Designing a minibinder for a bacterial GAF domain-containing protein

The binder covers a mostly helical surface of its target, a bacterial GAF domain-containing protein, where nonpolar side chains lie among charged and polar ones beside a loop. Every structure and binding effect described here is computed, not measured.

Target sequence: MSAPIHRLSVDELVPMVRSVLQTETDMIANMANIAALLFETLPQINWAGFYLWKEADRQLVLGPFQGRLACTRIPLGRGVCGTVAQNRETLVVPDVHAFPGHIACDAASESEIVLPVVARGALVGVLDIDSPVKDRFSDADRTRLKEVVSLLVATLEG

Starting binder, 74 residues: MIEKLKKIERELNKKMKPVAKTLIELYFALRANGGSKEEPKIRKEMKIVGGILEYLGRKRDKAKRKRKKLEAAQ

The two are predicted to dock like this:
Amino acid sequence: MSAPIHRLSVDELVPMVRSVLQTETDMIANMANIAALLFETLPQINWAGFYLWKEADRQLVLGPFQGRLACTRIPLGRGVCGTVAQNRETLVVPDVHAFPGHIACDAASESEIVLPVVARGALVGVLDIDSPVKDRFSDADRTRLKEVVSLLVATLEG
Amino acid sequence: MIEKLKKIERELNKKMKPVAKTLIELYFALRANGGSKEEPKIRKEMKIVGGILEYLGRKRDKAKRKRKKLEAAQ
Repeated sequence: MSAPIHRLSVDELVPMVRSVLQTETDMIANMANIAALLFETLPQINWAGFYLWKEADRQLVLGPFQGRLACTRIPLGRGVCGTVAQNRETLVVPDVHAFPGHIACDAASESEIVLPVVARGALVGVLDIDSPVKDRFSDADRTRLKEVVSLLVATLEG
Repeated sequence: MIEKLKKIERELNKKMKPVAKTLIELYFALRANGGSKEEPKIRKEMKIVGGILEYLGRKRDKAKRKRKKLEAAQ
């Protein structure tokens, strides 16, 4: 019969993120709900979540996410996530197999977008989203996801 | 001007909180009533409430950006 869960449309993503962030202050709780909203609203993705920057270890450590089992630690400068952590610039990767040094945490992933989470000039982590379809992430997606990160960052900066 | 902007931000946050709570409640109602005759009504309400939240939020965010720019110039 029909699926029991009704998916949100992508137009509902930002309002729902605002609503969650307006009513909760804990970063981990908010990251968890953002990952869930991304996974519910974005078509054709297989992973959405955060890696948290651990300064003492100089690496990203797996934070809240939706999807299959993931790599737990990513060194600075390694893979798409590690490159974004190092350069603090959003990367849209149309084909992960063509990205030098790609770390394949899920073999089903074909394209990826990673956004840095920077608050008060310090790296907090990255938002990482994978798709089993090449070239999945458009300029509109990039803009929308930058807004999501901006909303999260605003809660961290006070 | 900084204090005026802070006041605007606080007032908008105060207005936004019940709107955000309503949107969350509508989301849970949508999950509970997916596929039912209530779903179109819930989605319509979510669009209206979400639009209000977006409007208030963009105004609050604009005031915050202006305030932070002025603070950085001090």

Two binder helices lie across the target helix that carries P15, M16, R18, S19 and Q22. Each mutant is one swap in the current lead, the best design so far, and only improvements are carried forward.

1. Is E to R at position 54 affinity-enhancing, affinity-reducing or affinity-neutral? Result: affinity-reducing, by prediction. On binder helix 2, E54 rests against target P15 and forms a salt bridge with target R18. Arginine still touches R18 but sets positive charge against positive charge, and binder D61 loses its own bridge to R18. Repulsion is a likely cause.

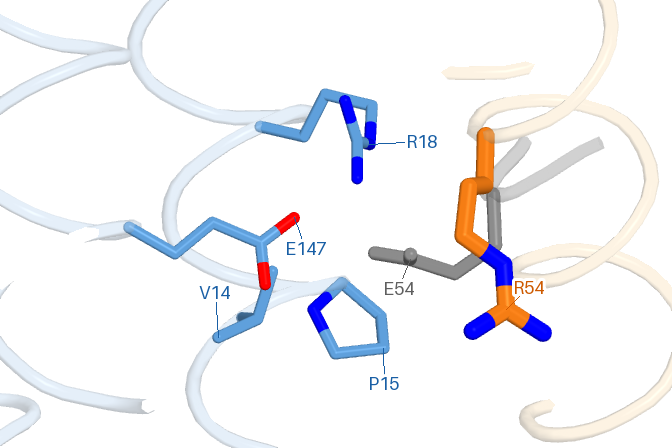
E to R at position 54, with the old side chain gray, the new one orange, and target V14, P15, R18 and E147 blue. Here and below, any dashes link polar atoms that lie close in one sampled model; only those that persist from model to model count as bonds in the text.

2. Does binding go down after D to Q at position 61? Result: yes, predicted binding goes down. Farther along helix 2, the aspartate pairs with target R18, whereas neutral glutamine finds no lasting partner. The bridge from binder R58 to target E147 also disappears, suggesting that the surrounding charge network suffers.

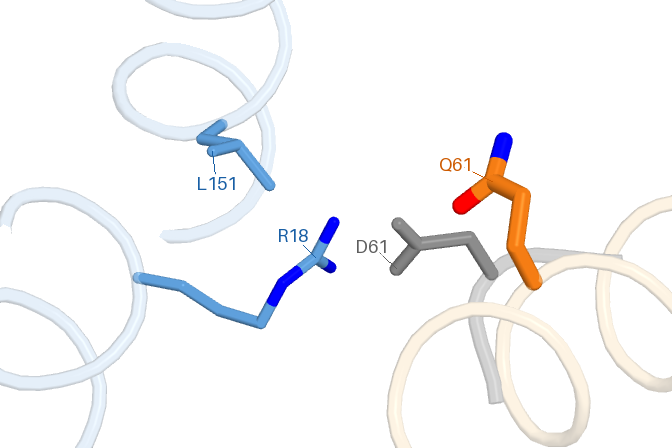
D to Q at position 61, beside target R18 and L151.

3. What does R to V at position 31 do to complex formation? Result: it is predicted to be about unaffected. This helix 1 arginine only grazes target P4, H6 and E40, and valine only grazes target R7. Elsewhere, binder K21 meets target T23 and binder K68 pairs with target E157, with no net benefit.

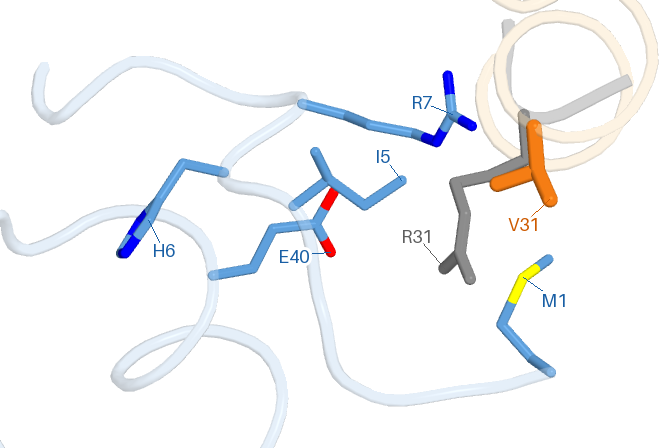
R to V at position 31, near target H6, R7 and E40.

4. What would you expect E to D at position 54 to do to binding strength? Result: probably nothing, as modelled. The shorter acid gives up packing against target P15 but keeps the salt bridge to R18. Charge therefore seems to matter more here than length.

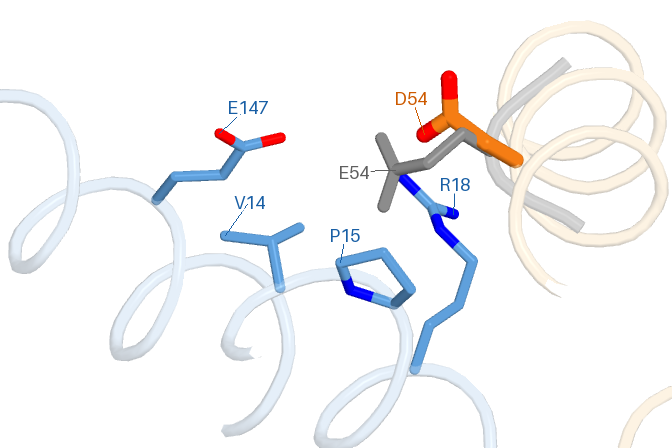
E to D at position 54, with target P15, R18 and E147.

5. How does the mutant with L to I at position 23 fare against the current lead? Result: it is predicted to fare worse. From helix 1, leucine spans target P15, M16 and S19, while isoleucine reaches only S19. Binder E54 also loses touch with target P15. Branching closer to the backbone probably covers this patch less well.

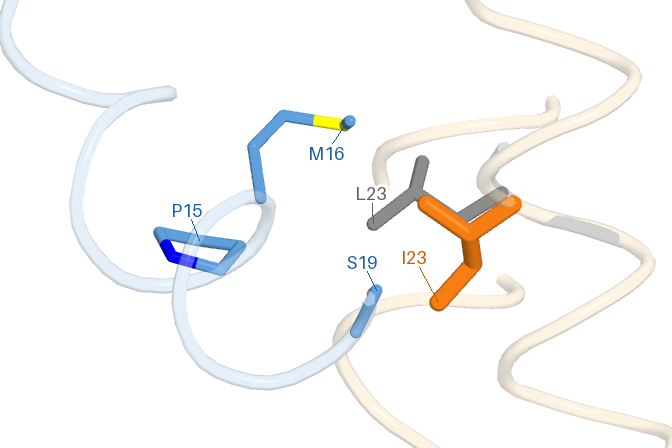
L to I at position 23, facing target P15, M16 and S19.

6. Is M to F at position 46 positive, negative or null for affinity? Result: most likely null, by computation. The helix 2 methionine merely brushes target L8 and M16, whereas the ring settles against both and against E12. Added packing does not always bring a gain, and the contacts do not show why.

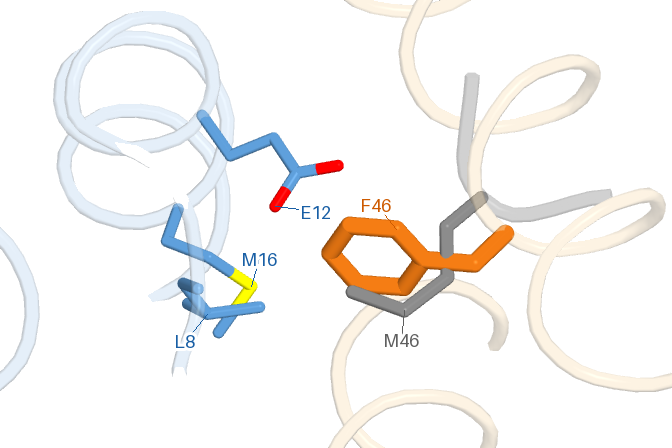
M to F at position 46, with target L8, E12 and M16.

7. Does L to F at position 53 enhance affinity, reduce it or leave it alone? Result: it greatly reduces predicted affinity. The helix 2 leucine lies against target R18 and S19, and phenylalanine adds Q22. However, binder L23 loses target P15 and M16, and binder E54 also loses P15. The bulky ring may prop its neighbours away from the surface.

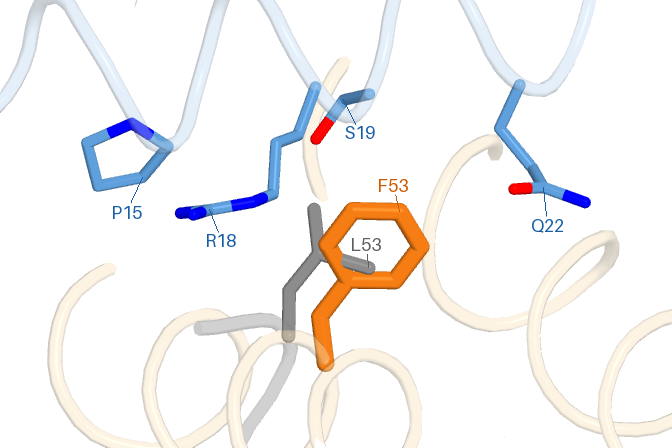
L to F at position 53, among target P15, R18, S19 and Q22.

8. After R to A at position 31, does binding drop? Result: yes, it is predicted to drop. The arginine's light touches on target P4, H6 and E40 give way to no stable contact. Since valine is tolerated, some side-chain bulk may help here, though such faint contacts explain little.

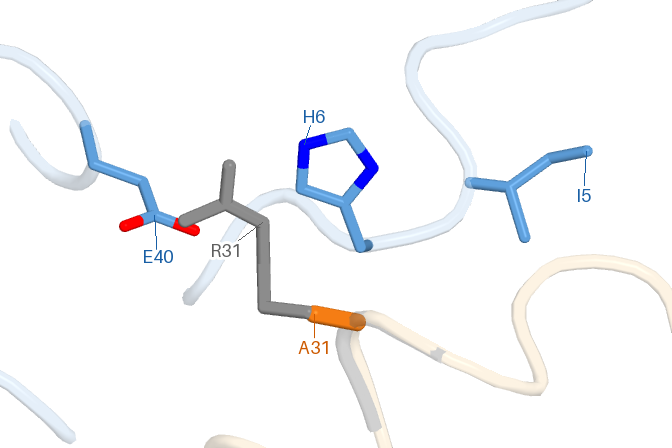
R to A at position 31, near target I5, H6 and E40.

9. How does G to M at position 50 affect complex formation? Result: complex formation is predicted to be favoured, and this mutant becomes the current lead. Glycine on helix 2 hardly reaches target P15, while methionine lies across E12, P15 and M16. A flexible nonpolar chain apparently fills vacant space, outweighing the contact that binder L23 loses with target P15.

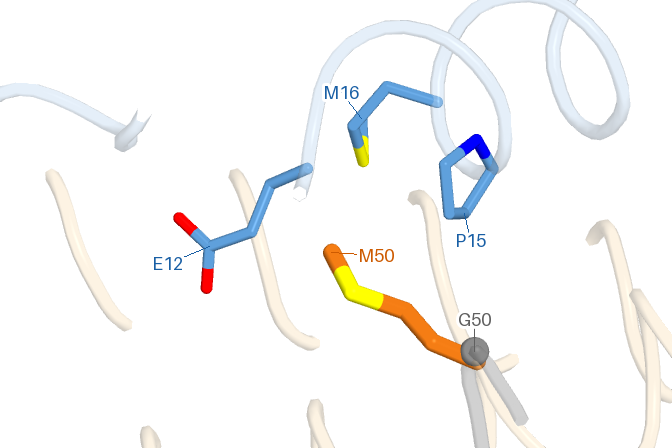
G to M at position 50, facing target E12, P15 and M16.

10. What, if anything, should L to I at position 53 do to binding strength? Result: probably strengthen it, as modelled, so the swap joins M50 in the current lead. Packing moves from target R18 and S19 to P15, and binder M16 loses contact with target R18. The nonpolar proline ring may be a better partner for a compact, branched side chain. The same swap hurts at position 23, so the surroundings matter.

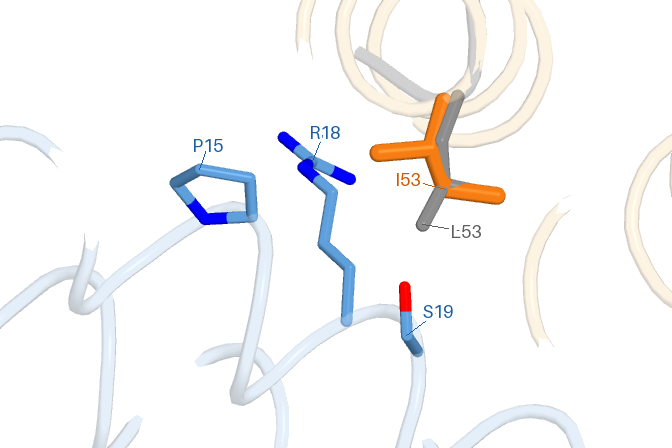
L to I at position 53, beside target P15, R18 and S19.

11. How does E to F at position 54 compare with the current lead? Result: it is predicted to fare far worse. Phenylalanine keeps neither the packing on target P15 nor the bridge to R18. Binder G57 loses its backbone hydrogen bond to target R18, and binder R58 its bridge to target E147. Together with the arginine and aspartate mutants, this points to a need for an acid.

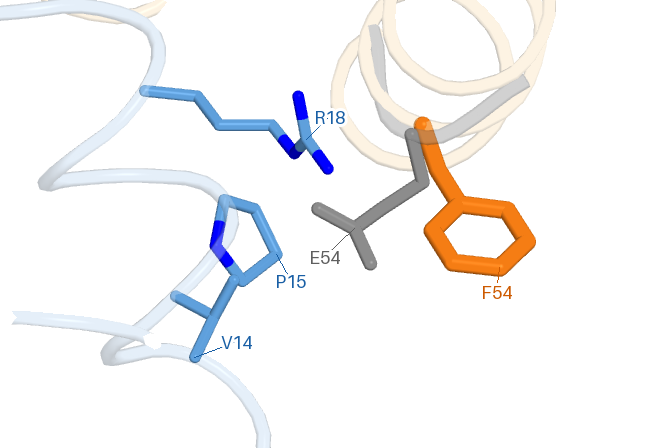
E to F at position 54, with target V14, P15 and R18.

12. Would you rate K to L at position 64 positive, negative or null for affinity? Result: most likely positive, by prediction, and the swap enters the current lead. Late in helix 2, lysine hydrogen-bonds to the backbone of target A154, which leucine only skims. Binder E39 gains packing on target H6, while binder R60 loses its hydrogen bond to target Q22. These changes do not readily explain the gain.

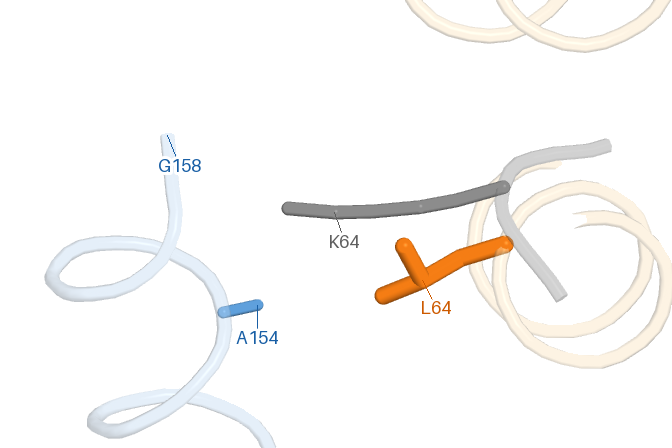
K to L at position 64, near target A154 and G158.

13. Is D to E at position 61 enhancing, reducing or neutral for affinity? Result: affinity-reducing, as computed. Both acids bridge to target R18 and sit near the like-charged target E147. With glutamate, however, binder G57 loses its backbone bond to R18, and binder E39 leaves target H6. The extra length may disturb the local fit even though the charge is preserved.

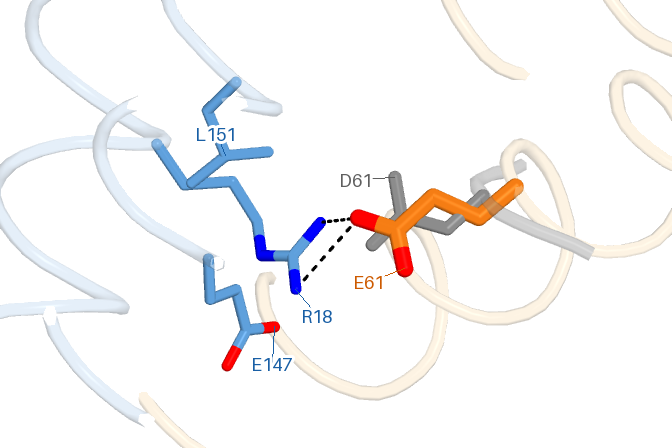
D to E at position 61, with target R18, E147 and L151.

14. Does binding fall with A to Y at position 20? Result: yes, predicted binding falls sharply. The helix 1 alanine sits against target S19 and Q22. Tyrosine also reaches R18, but the binder shifts on the target. Despite some new contacts, binder N13 and M16 let go of target Q22, and binder L23 leaves target S19. There seems to be too little room for a ring.

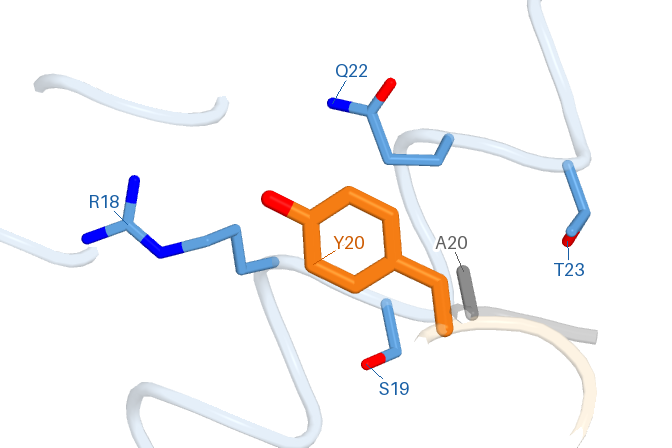
A to Y at position 20, facing target R18, S19, Q22 and T23.

15. What follows for complex formation from G to D at position 34? Result: it is predicted to stay about the same. In the binder's loop, glycine lightly touches target H6, while aspartate packs and forms a salt bridge with target R7. Binder E39 loses its packing on H6, so the changes may cancel.

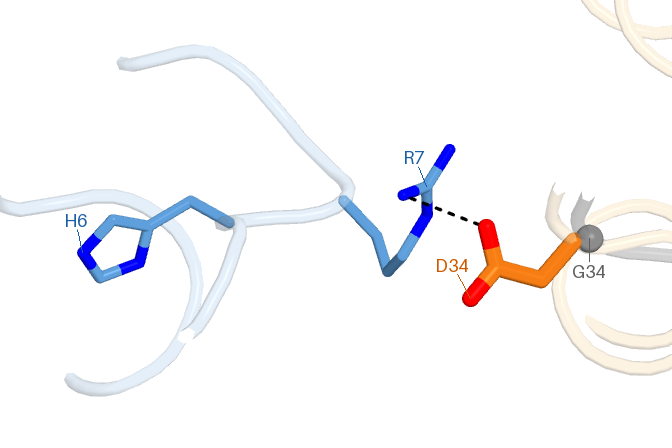
G to D at position 34, beside target H6 and R7.

16. What would you expect of binding strength after D to Y at position 61? Result: probably weaker binding, as modelled. Tyrosine gives up the bridge to target R18 and holds no persistent contact, and binder G57 loses its bond to R18 too. New hydrogen bonds elsewhere, to target Q22 and R7, apparently do not compensate.

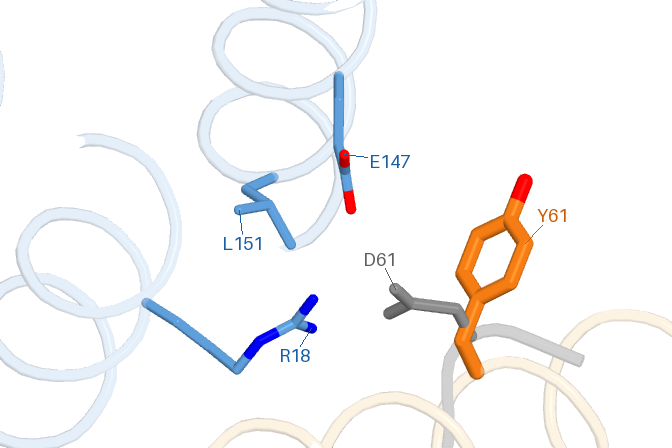
D to Y at position 61, near target R18, E147 and L151.

The best design overall is mutant 12, which combines G to M at position 50, L to I at position 53 and K to L at position 64. It is predicted to be far better than the starting binder, and its interface is modelled with confidence.

Final binder: MIEKLKKIERELNKKMKPVAKTLIELYFALRANGGSKEEPKIRKEMKIVMGIIEYLGRKRDKALRKRKKLEAAQ

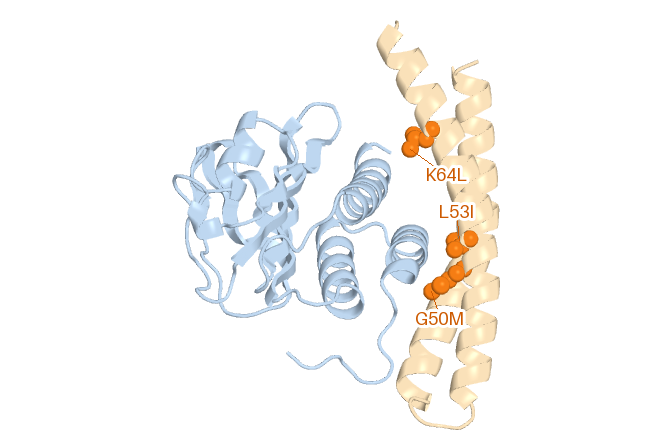
The whole final complex, with the target pale blue, the binder pale orange and the side chains that differ from the start as orange spheres.

For this target, the predictions favour a closely fitted nonpolar centre. Binder L23, M50 and I53 together cover target P15, M16 and S19, with a long, flexible side chain at 50 and a compact, branched one at 53. A small residue suits position 20. Binder N13 and M16 hold target Q22, binder I24 lies on target S19, V20 and T23, and binder Y27 reaches target L8, M16 and E40, though no swap tests these positions.

Beside that centre, the predictions favour acids facing target R18: glutamate or aspartate at binder position 54, and specifically aspartate at 61. They also prefer leucine to lysine at 64, while the extra contacts tried at 34 and 46 bring no clear gain. They argue against aromatic rings at 20, 53, 54 and 61, isoleucine at 23, alanine at 31, and removing the negative charge at 54 or 61.